# Exploring a minibinder interface with a Streptomyces DsbA protein

The target is a DsbA family protein from an unclassified Streptomyces.

Target sequence: MDLPPPPAGRRAVLDVWCELQCPDCRTAFADLQALRERYGDALDIQLRHFPLEKHKHALAAAQAYEEAYAQGRGWEYAEAVLAQAEELAVAGEPLLIDIARELGLDAEEFDTALIDGRHLLVVDSDQAEGKAIGVTGTPTYVIAGQRLDGGRSQDGLRARIESLTDELLA

Starting minibinder, 63 residues: MPRLTEREAREYMRVLLERLIERLESTERTAPDPEEALDWAATFIEIYARALRYLLSVYRRSQ

Predicted starting complex, target first:
Amino acid sequence: MDLPPPPAGRRAVLDVWCELQCPDCRTAFADLQALRERYGDALDIQLRHFPLEKHKHALAAAQAYEEAYAQGRGWEYAEAVLAQAEELAVAGEPLLIDIARELGLDAEEFDTALIDGRHLLVVDSDQAEGKAIGVTGTPTYVIAGQRLDGGRSQDGLRARIESLTDELLA
Amino acid sequence: MPRLTEREAREYMRVLLERLIERLESTERTAPDPEEALDWAATFIEIYARALRYLLSVYRRSQ
């Protein structure tokens, strides 16, 4: 099976509407990591925020992710937060800061970013865009103009995303 | 956000306020009891107030 490298300068974008207290998003991160490993820089996986109203700390977690992303550790941060989603439900913002510190992020800048609300607009704009294209739950994927729902049925979902990615990179 | 026009500031304020209202309305349905409902509502109001102050600071620097 011959999988040539993607042409220079080509890349695909996968938008994933996620929420960092969501168990289905925790499960989905294994597939996202596999996609990152397969496609490298040719596939740009963008975490788009869809904080679920039933999760009190989802909004703070989304803002924290944006700061970790700005510091270059977005994926590690999202993975760590999702792994501790039950603890986050109780502890809230202090846990978000502890995770940042454990990952070696600039904790003073991280703390400031959560206090001054600099990332909330991006988070709310992602959610508004998700609602406009019909996102009702997490995770939801968009690639090649197609929305793929990950919450109810995920059979063949990674393979479908890989097929669409390969078509974009051909 | 390095710069902010008047039109953008109005639109972003509208987005934030609409989302806050939706979260406050949802709190009555999703919080487990009245104490948690008040705590959740207060928390959301604080978060959005901070974001509006940040938006204001960006707008001022754009003048």
């Amino acid at each position: 099976m011959d999988l040539p490298p993607p042409p220079a300068g080509r890349r695909a974008v996968l938008d994933v509407w996620c929420e960092l207290q969501c168990p289905d998003c925790r499960t989905a991160f294994a597939d996202l990591q596999a996609l990152r490993e397969r496609y490298g820089d040719a596939l740009d996986i963008q975490l788009r925020h869809f904080p679920l109203e039933k999760h009190k700390h989802a909004l703070a977690a989304a803002q924290a992710y944006e700061e970790a992303y700005a510091q270059g550790r977005g994926w590690e941060y999202a993975e760590a937060v999702l792994a501790q989603a039950e603890e986050l439900a109780v502890a809230g913002e202090p846990l978000l800061i502890d995770i940042a510190r454990e990952l070696g992020l600039d904790a003073e800048e991280f703390d400031t970013a959560l206090i001054d609300g600099r990332h909330l607009l991006v988070v709310d704009s992602d959610q508004a865009e998700g609602k406009a294209i019909g996102v009702t739950g997490t995770p939801t994927y968009v690639i090649a103009g197609q929305r793929l729902d990950g919450g109810r049925s995920q059979d063949g979902l990674r393979a479908r995303i890989e097929s669409l990615t390969d078509e974009l990179l051909a | 956000m390095p710069r902010l026009t008047e039109r953008e500031a109005r639109e972003y304020m509208r987005v934030l306020l609409e989302r806050l209202i939706e979260r406050l309305e949802s709190t009555e349905r999703t919080a487990p009891d009245p104490e948690e409902a008040l705590d959740w509502a207060a928390t959301f109001i604080e978060i959005y107030a901070r974001a509006l102050r940040y938006l204001l600071s960006v707008y001022r620097r754009s003048q």

Every structure and binding outcome here is an in silico prediction, not a measurement.

## Around the target's L120 and D124

What does A51E do in the binder's second helix? It scores below the starting design, which remains the running best. The alanine rests against the target's L120, whereas the glutamate version cannot be placed reliably on the target. A charged side chain probably suits this nonpolar spot poorly.

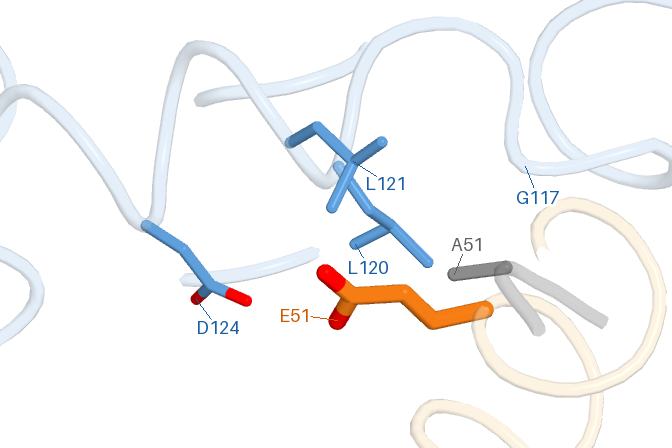
A51E near the target's G117, L120, L121 and D124, with the old side chain in gray, the new one in orange and target residues in blue. In every panel, a dashed line is a polar contact in that particular model; some don't hold up in repeat predictions, and the text doesn't count them.

How does L16F/D39E fare, with one replacement in each helix? It outperforms the start in silico and becomes the running best. F16 keeps the leucine's contacts with the target's L120, L121 and D124, while E39 only grazes the target's K56, formerly a salt bridge partner of D39. The ring may cover the leucines more fully, but neither replacement is tested alone.

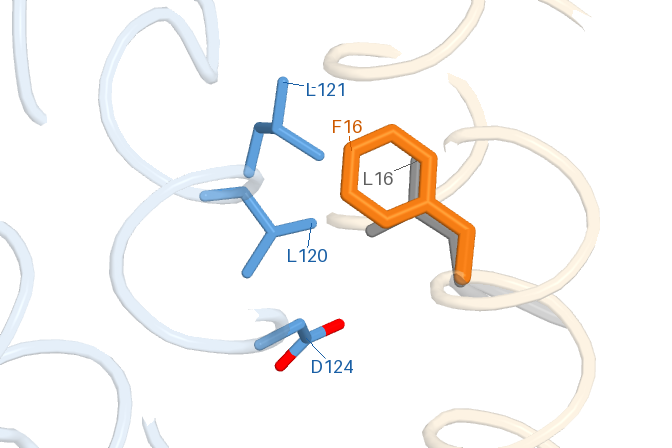
L16F beside the target's L120, L121 and D124.

What about E22D, which shortens an acid in the first helix? Predicted affinity is lower. Both acids form a salt bridge with the target's K131, and D22 avoids a close approach to the like-charged target residue E53. The binder's R50 also gains a hydrogen bond to the target backbone at I115, so the contacts do not explain the loss.

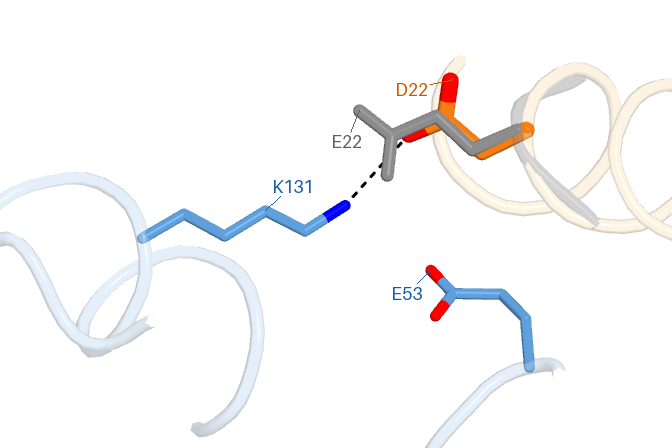
E22D with the target's E53 and K131.

What happens when V15F puts a ring on the first helix? The design scores far above the running best and takes its place. Valine touches only the target's D124, while phenylalanine spreads along that helix over L121, D124, S125 and A128. The binder's R19 also gains a hydrogen bond to the target's Q127. The small side chains of S125 and A128 probably leave room for a broad, flat ring.

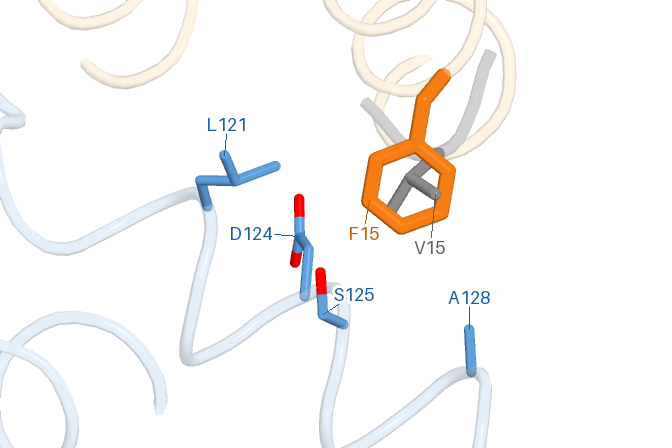
V15F against the target's L121, D124, S125 and A128.

How does the second helix respond to F44A/A51D? The calculation strongly disfavors the pair and finds no dependable bound arrangement. Beforehand, F44 leans on the target's L59, and A51 on its G117 and L120. Removing a ring and placing a charge in a tight spot could each contribute.

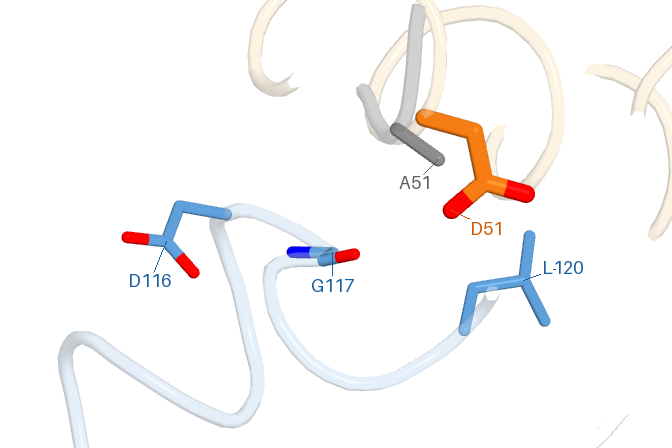
A51D, laid onto the earlier design's pose, near the target's D116, G117 and L120.

Where does F16I, in the first helix, leave the design? Its predicted affinity is much lower. Phenylalanine lies against the target's L120 and L121, but isoleucine merely brushes L121, and the binder's R19 loses its hydrogen bond to the target's Q127. Being hydrophobic seems insufficient here: isoleucine branches near the backbone and may lack the reach.

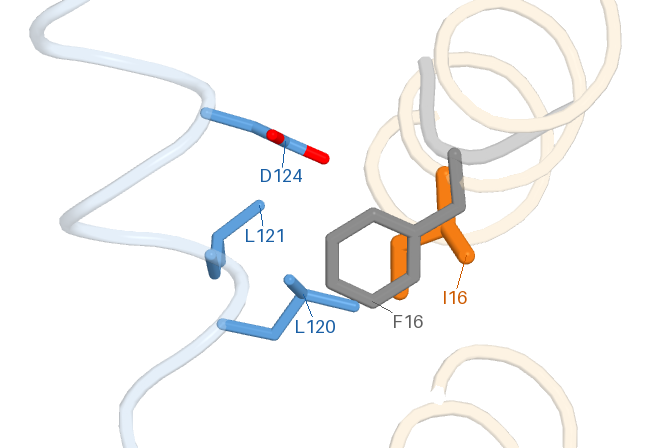
F16I beside the target's L120, L121 and D124.

## The second helix near the target's K56 and L59

What comes of T43M/I47M? The pair is favored by the calculation and is carried forward in the running best. T43 has no lasting target contact, whereas M43 reaches the target's K56. M47 meets the target's L59 and L120, as isoleucine does. Long, flexible methionines may mold to the leucines and the lysine's hydrocarbon stem, though their contributions cannot be separated.

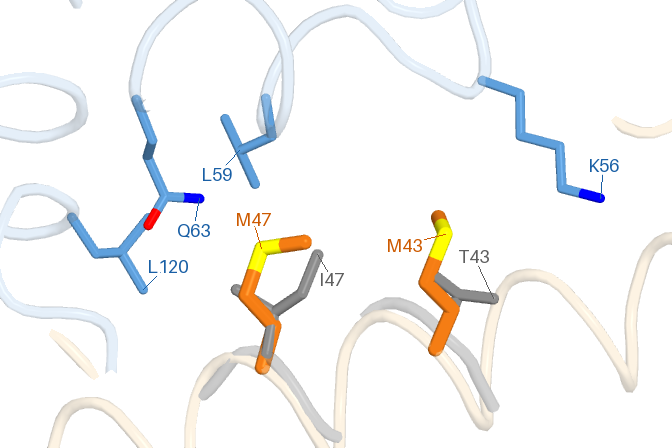
T43M/I47M with the target's K56, L59, Q63 and L120.

## The first helix near the target's S125 and A128

What difference does the added hydroxyl of F15Y make? The design underperforms the running best in silico. Tyrosine retains the target's L121 and D124 and hydrogen bonds to the D124 backbone, but loses contact with S125 and A128. The new bond apparently does not repay the lost coverage.

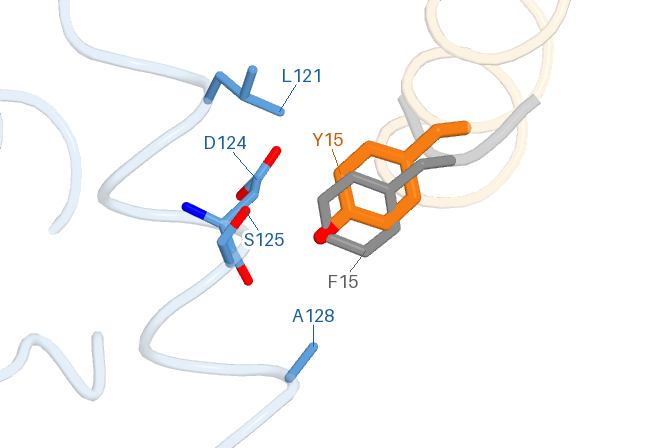
F15Y against the target's L121, D124, S125 and A128.

And F15N, at the same position? It scores far below the running best. Asparagine holds no consistent contact with the target helix that phenylalanine covers, probably because it is too short and polar to stand in for the ring.

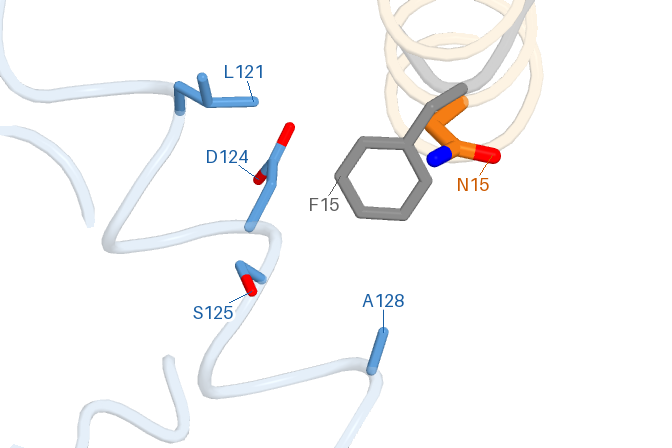
F15N near the target's L121, D124, S125 and A128.

## The leucine patch and its neighbors

How does F16W/A51I fare, enlarging a side chain on each helix? It is heavily disfavored by the calculation, which yields no trustworthy complex. In the running best, F16 touches the target's L120 and L121, and A51 its G117 and L120. Crowding around L120 is plausible, but either replacement could be responsible.

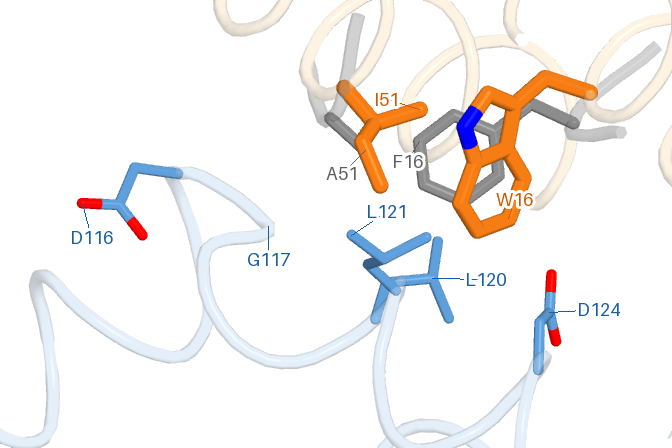
F16W/A51I with the target's D116, G117, L120, L121 and D124.

What follows from E36Y/M47P in the second helix? Predicted affinity is far lower. Y36 gives up the salt bridge from E36 to the target's K56. Where M47 sits against the target's L59 and L120, proline only skims them and Q63, and the binder's F44 loses L59 too. Proline lacks a backbone amide hydrogen and may distort the helix, although its effect is not isolated.

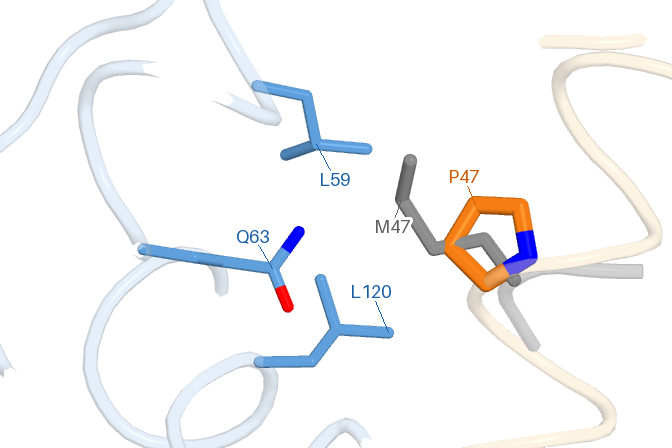
M47P near the target's L59, Q63 and L120.

What if A51R brings a positive charge to the second helix? The design underperforms by a wide margin in silico. Arginine still touches the target's L120 and hydrogen bonds to its G117 backbone, and the binder's T30 gains a bond to the target's E53 backbone. However, the binder's F15 loses the target's S125 and A128, suggesting that bulk at position 51 shifts the binder and disturbs packing elsewhere.

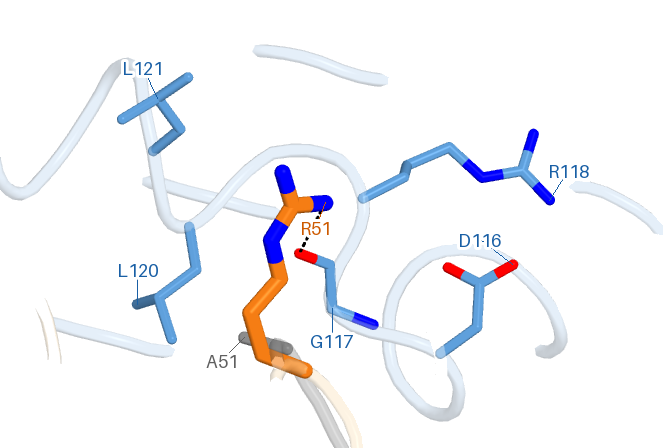
A51R among the target's D116, G117, R118, L120 and L121.

How does F15L/Y48F, altering an aromatic residue on each helix, compare? It scores below the running best. L15 keeps the target's D124 and S125 but misses L121 and A128. F48 stays on the target's L120 but loses tyrosine's contact and hydrogen bond with D124. Both losses may matter, even though the binder's F16 now reaches D124.

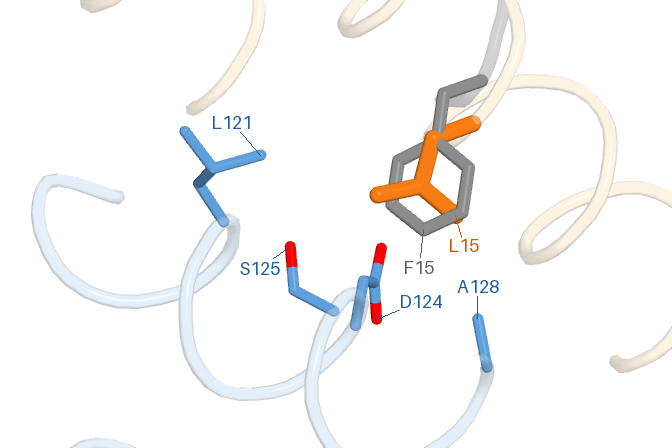
F15L against the target's L121, D124, S125 and A128.

What does F16M/T30N do to the first helix? Predicted affinity is about the same, so the running best stays. M16 preserves the contacts with the target's L120 and L121, suggesting that reach and shape matter more here than aromaticity. N30 touches the target's E53 and K54 as threonine does, and adds a hydrogen bond to E53 while the binder's S26 loses its own.

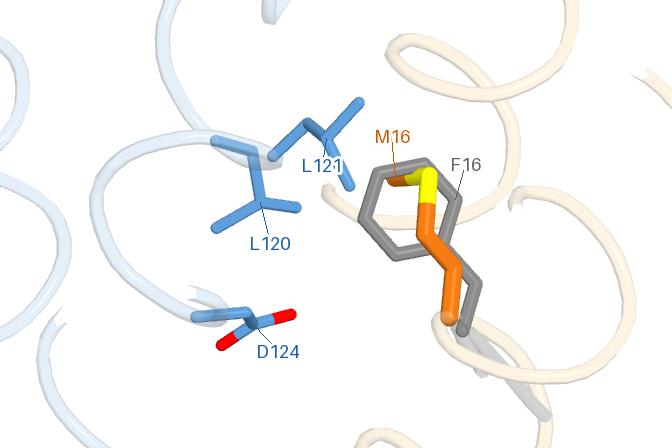
F16M beside the target's L120, L121 and D124.

## Polar contacts at the center and rim

What is the effect of R19L/Y48K, one replacement per helix? The calculation strongly disfavors it. L19 still touches the target's D124 but cannot make arginine's hydrogen bond to Q127. K48 keeps the target's L120 and trades tyrosine's hydrogen bond to D124 for a salt bridge. Meanwhile, the binder's R23 loses its salt bridge to D124 and its bond to Q127, contacting the target's P51 backbone instead. The new charge pair seems to come at the expense of an existing network.

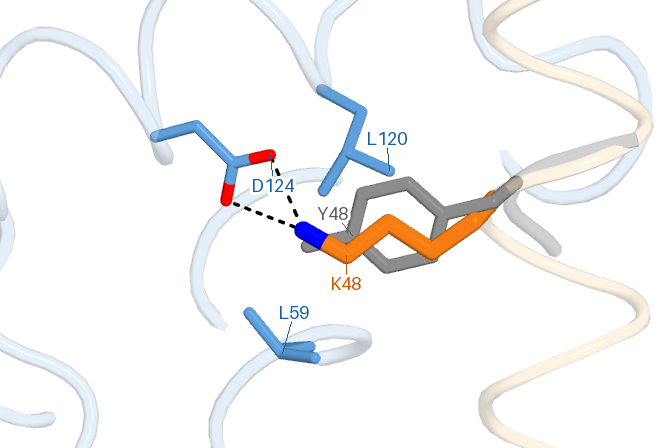
Y48K with the target's L59, L120 and D124.

How does E36D, early in the second helix, turn out? It scores about level with the running best and is not kept. The shorter acid loses the salt bridge to the target's K56, suggesting that this pairing contributes little, as is common for charges exposed to water.

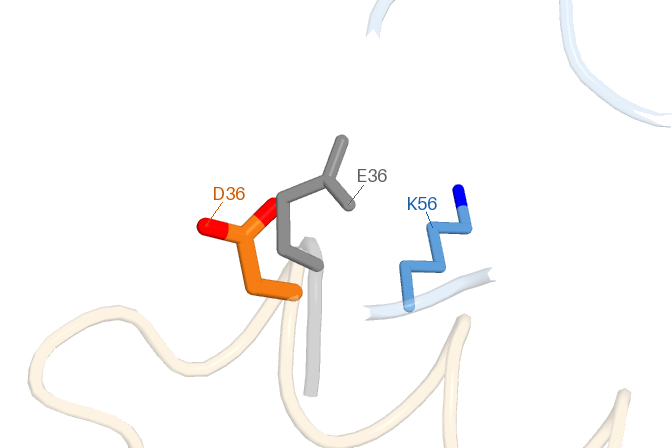
E36D near the target's K56.

What happens with T30S/M47H, which spans both helices? Predicted affinity is essentially unchanged, and the running best stands. S30 exchanges threonine's packing against the target's E53 and K54 for a hydrogen bond to the E53 backbone. H47 keeps the target's L59, leaves L120, touches A60 and hydrogen bonds to Q63. The binder's R50 also gains a salt bridge with the target's E93. New polar contacts may offset the lost packing.

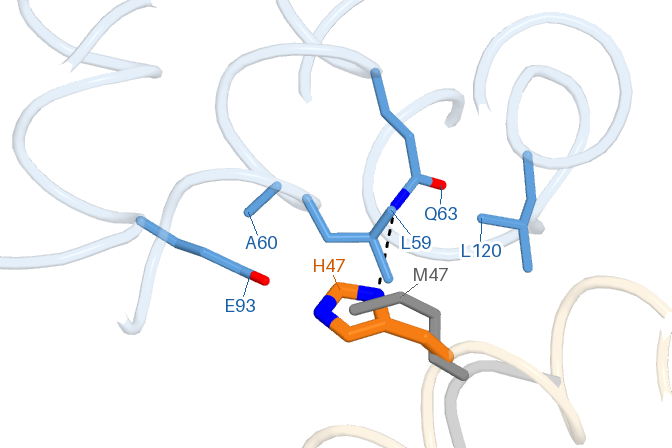
M47H with the target's L59, A60, Q63, E93 and L120.

What if E36N removes a charge from the second helix? The calculation has no real preference, so E36 stays. Like aspartate, asparagine loses the link to the target's K56, while the binder's T30 gains a hydrogen bond to the target's E53 backbone. Again, this salt bridge appears dispensable.

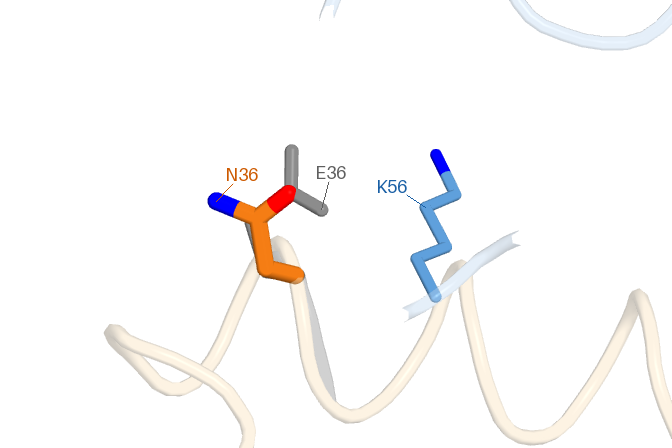
E36N near the target's K56.

How does M1G/R19D fare, changing the opening loop and the first helix? It scores far below the running best. G1 loses only methionine's faint touch on the target's L121. D19 gives up the hydrogen bond to the target's Q127 and, although it removes a like-charge encounter with K131, puts an acid against the target's D124. Repulsion there is a likely cause, though the replacements are not tested separately.

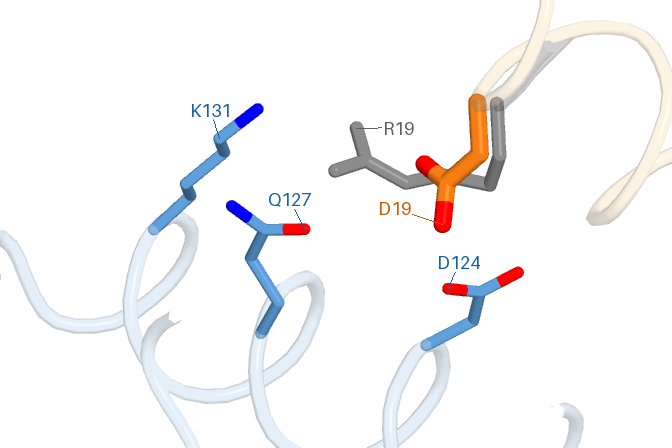
R19D with the target's D124, Q127 and K131.

## The whole interface

The best design overall carries V15F/L16F/D39E/T43M/I47M. Its predicted affinity is far higher than the start's, and its interface is modelled with confidence.

Final sequence: MPRLTEREAREYMRFFLERLIERLESTERTAPDPEEALEWAAMFIEMYARALRYLLSVYRRSQ

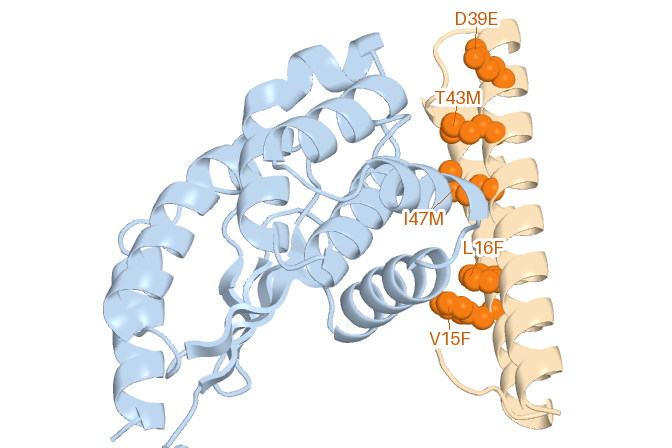
The final complex, with the target in pale blue, the binder in pale orange and the side chains that differ from the start as orange spheres.

The predictions favor a binder that covers the target's L59, L120 and L121 with well-fitted nonpolar side chains. The clearest preference is phenylalanine at binder position 15, reaching from the target's L121 to A128; valine, tyrosine and asparagine all score below it. Position 16 suits phenylalanine, and apparently methionine, but not isoleucine. Methionines at 43 and 47 are favored as a pair, though H47 is tolerated alongside S30. Position 51, against the target's G117 and L120, does best as a small alanine.

Around the target's D124 and Q127, the calculations favor keeping the binder's R19, R23 and Y48 as a polar network, although that evidence comes from paired replacements. Glutamate is preferred to aspartate at binder position 22, while position 36 accepts aspartate or asparagine. The predictions argue against bulk or charge at 51, proline within the second helix, an acid facing the target's D124, and new polar bonds that cost the binder's F15 its broad contact.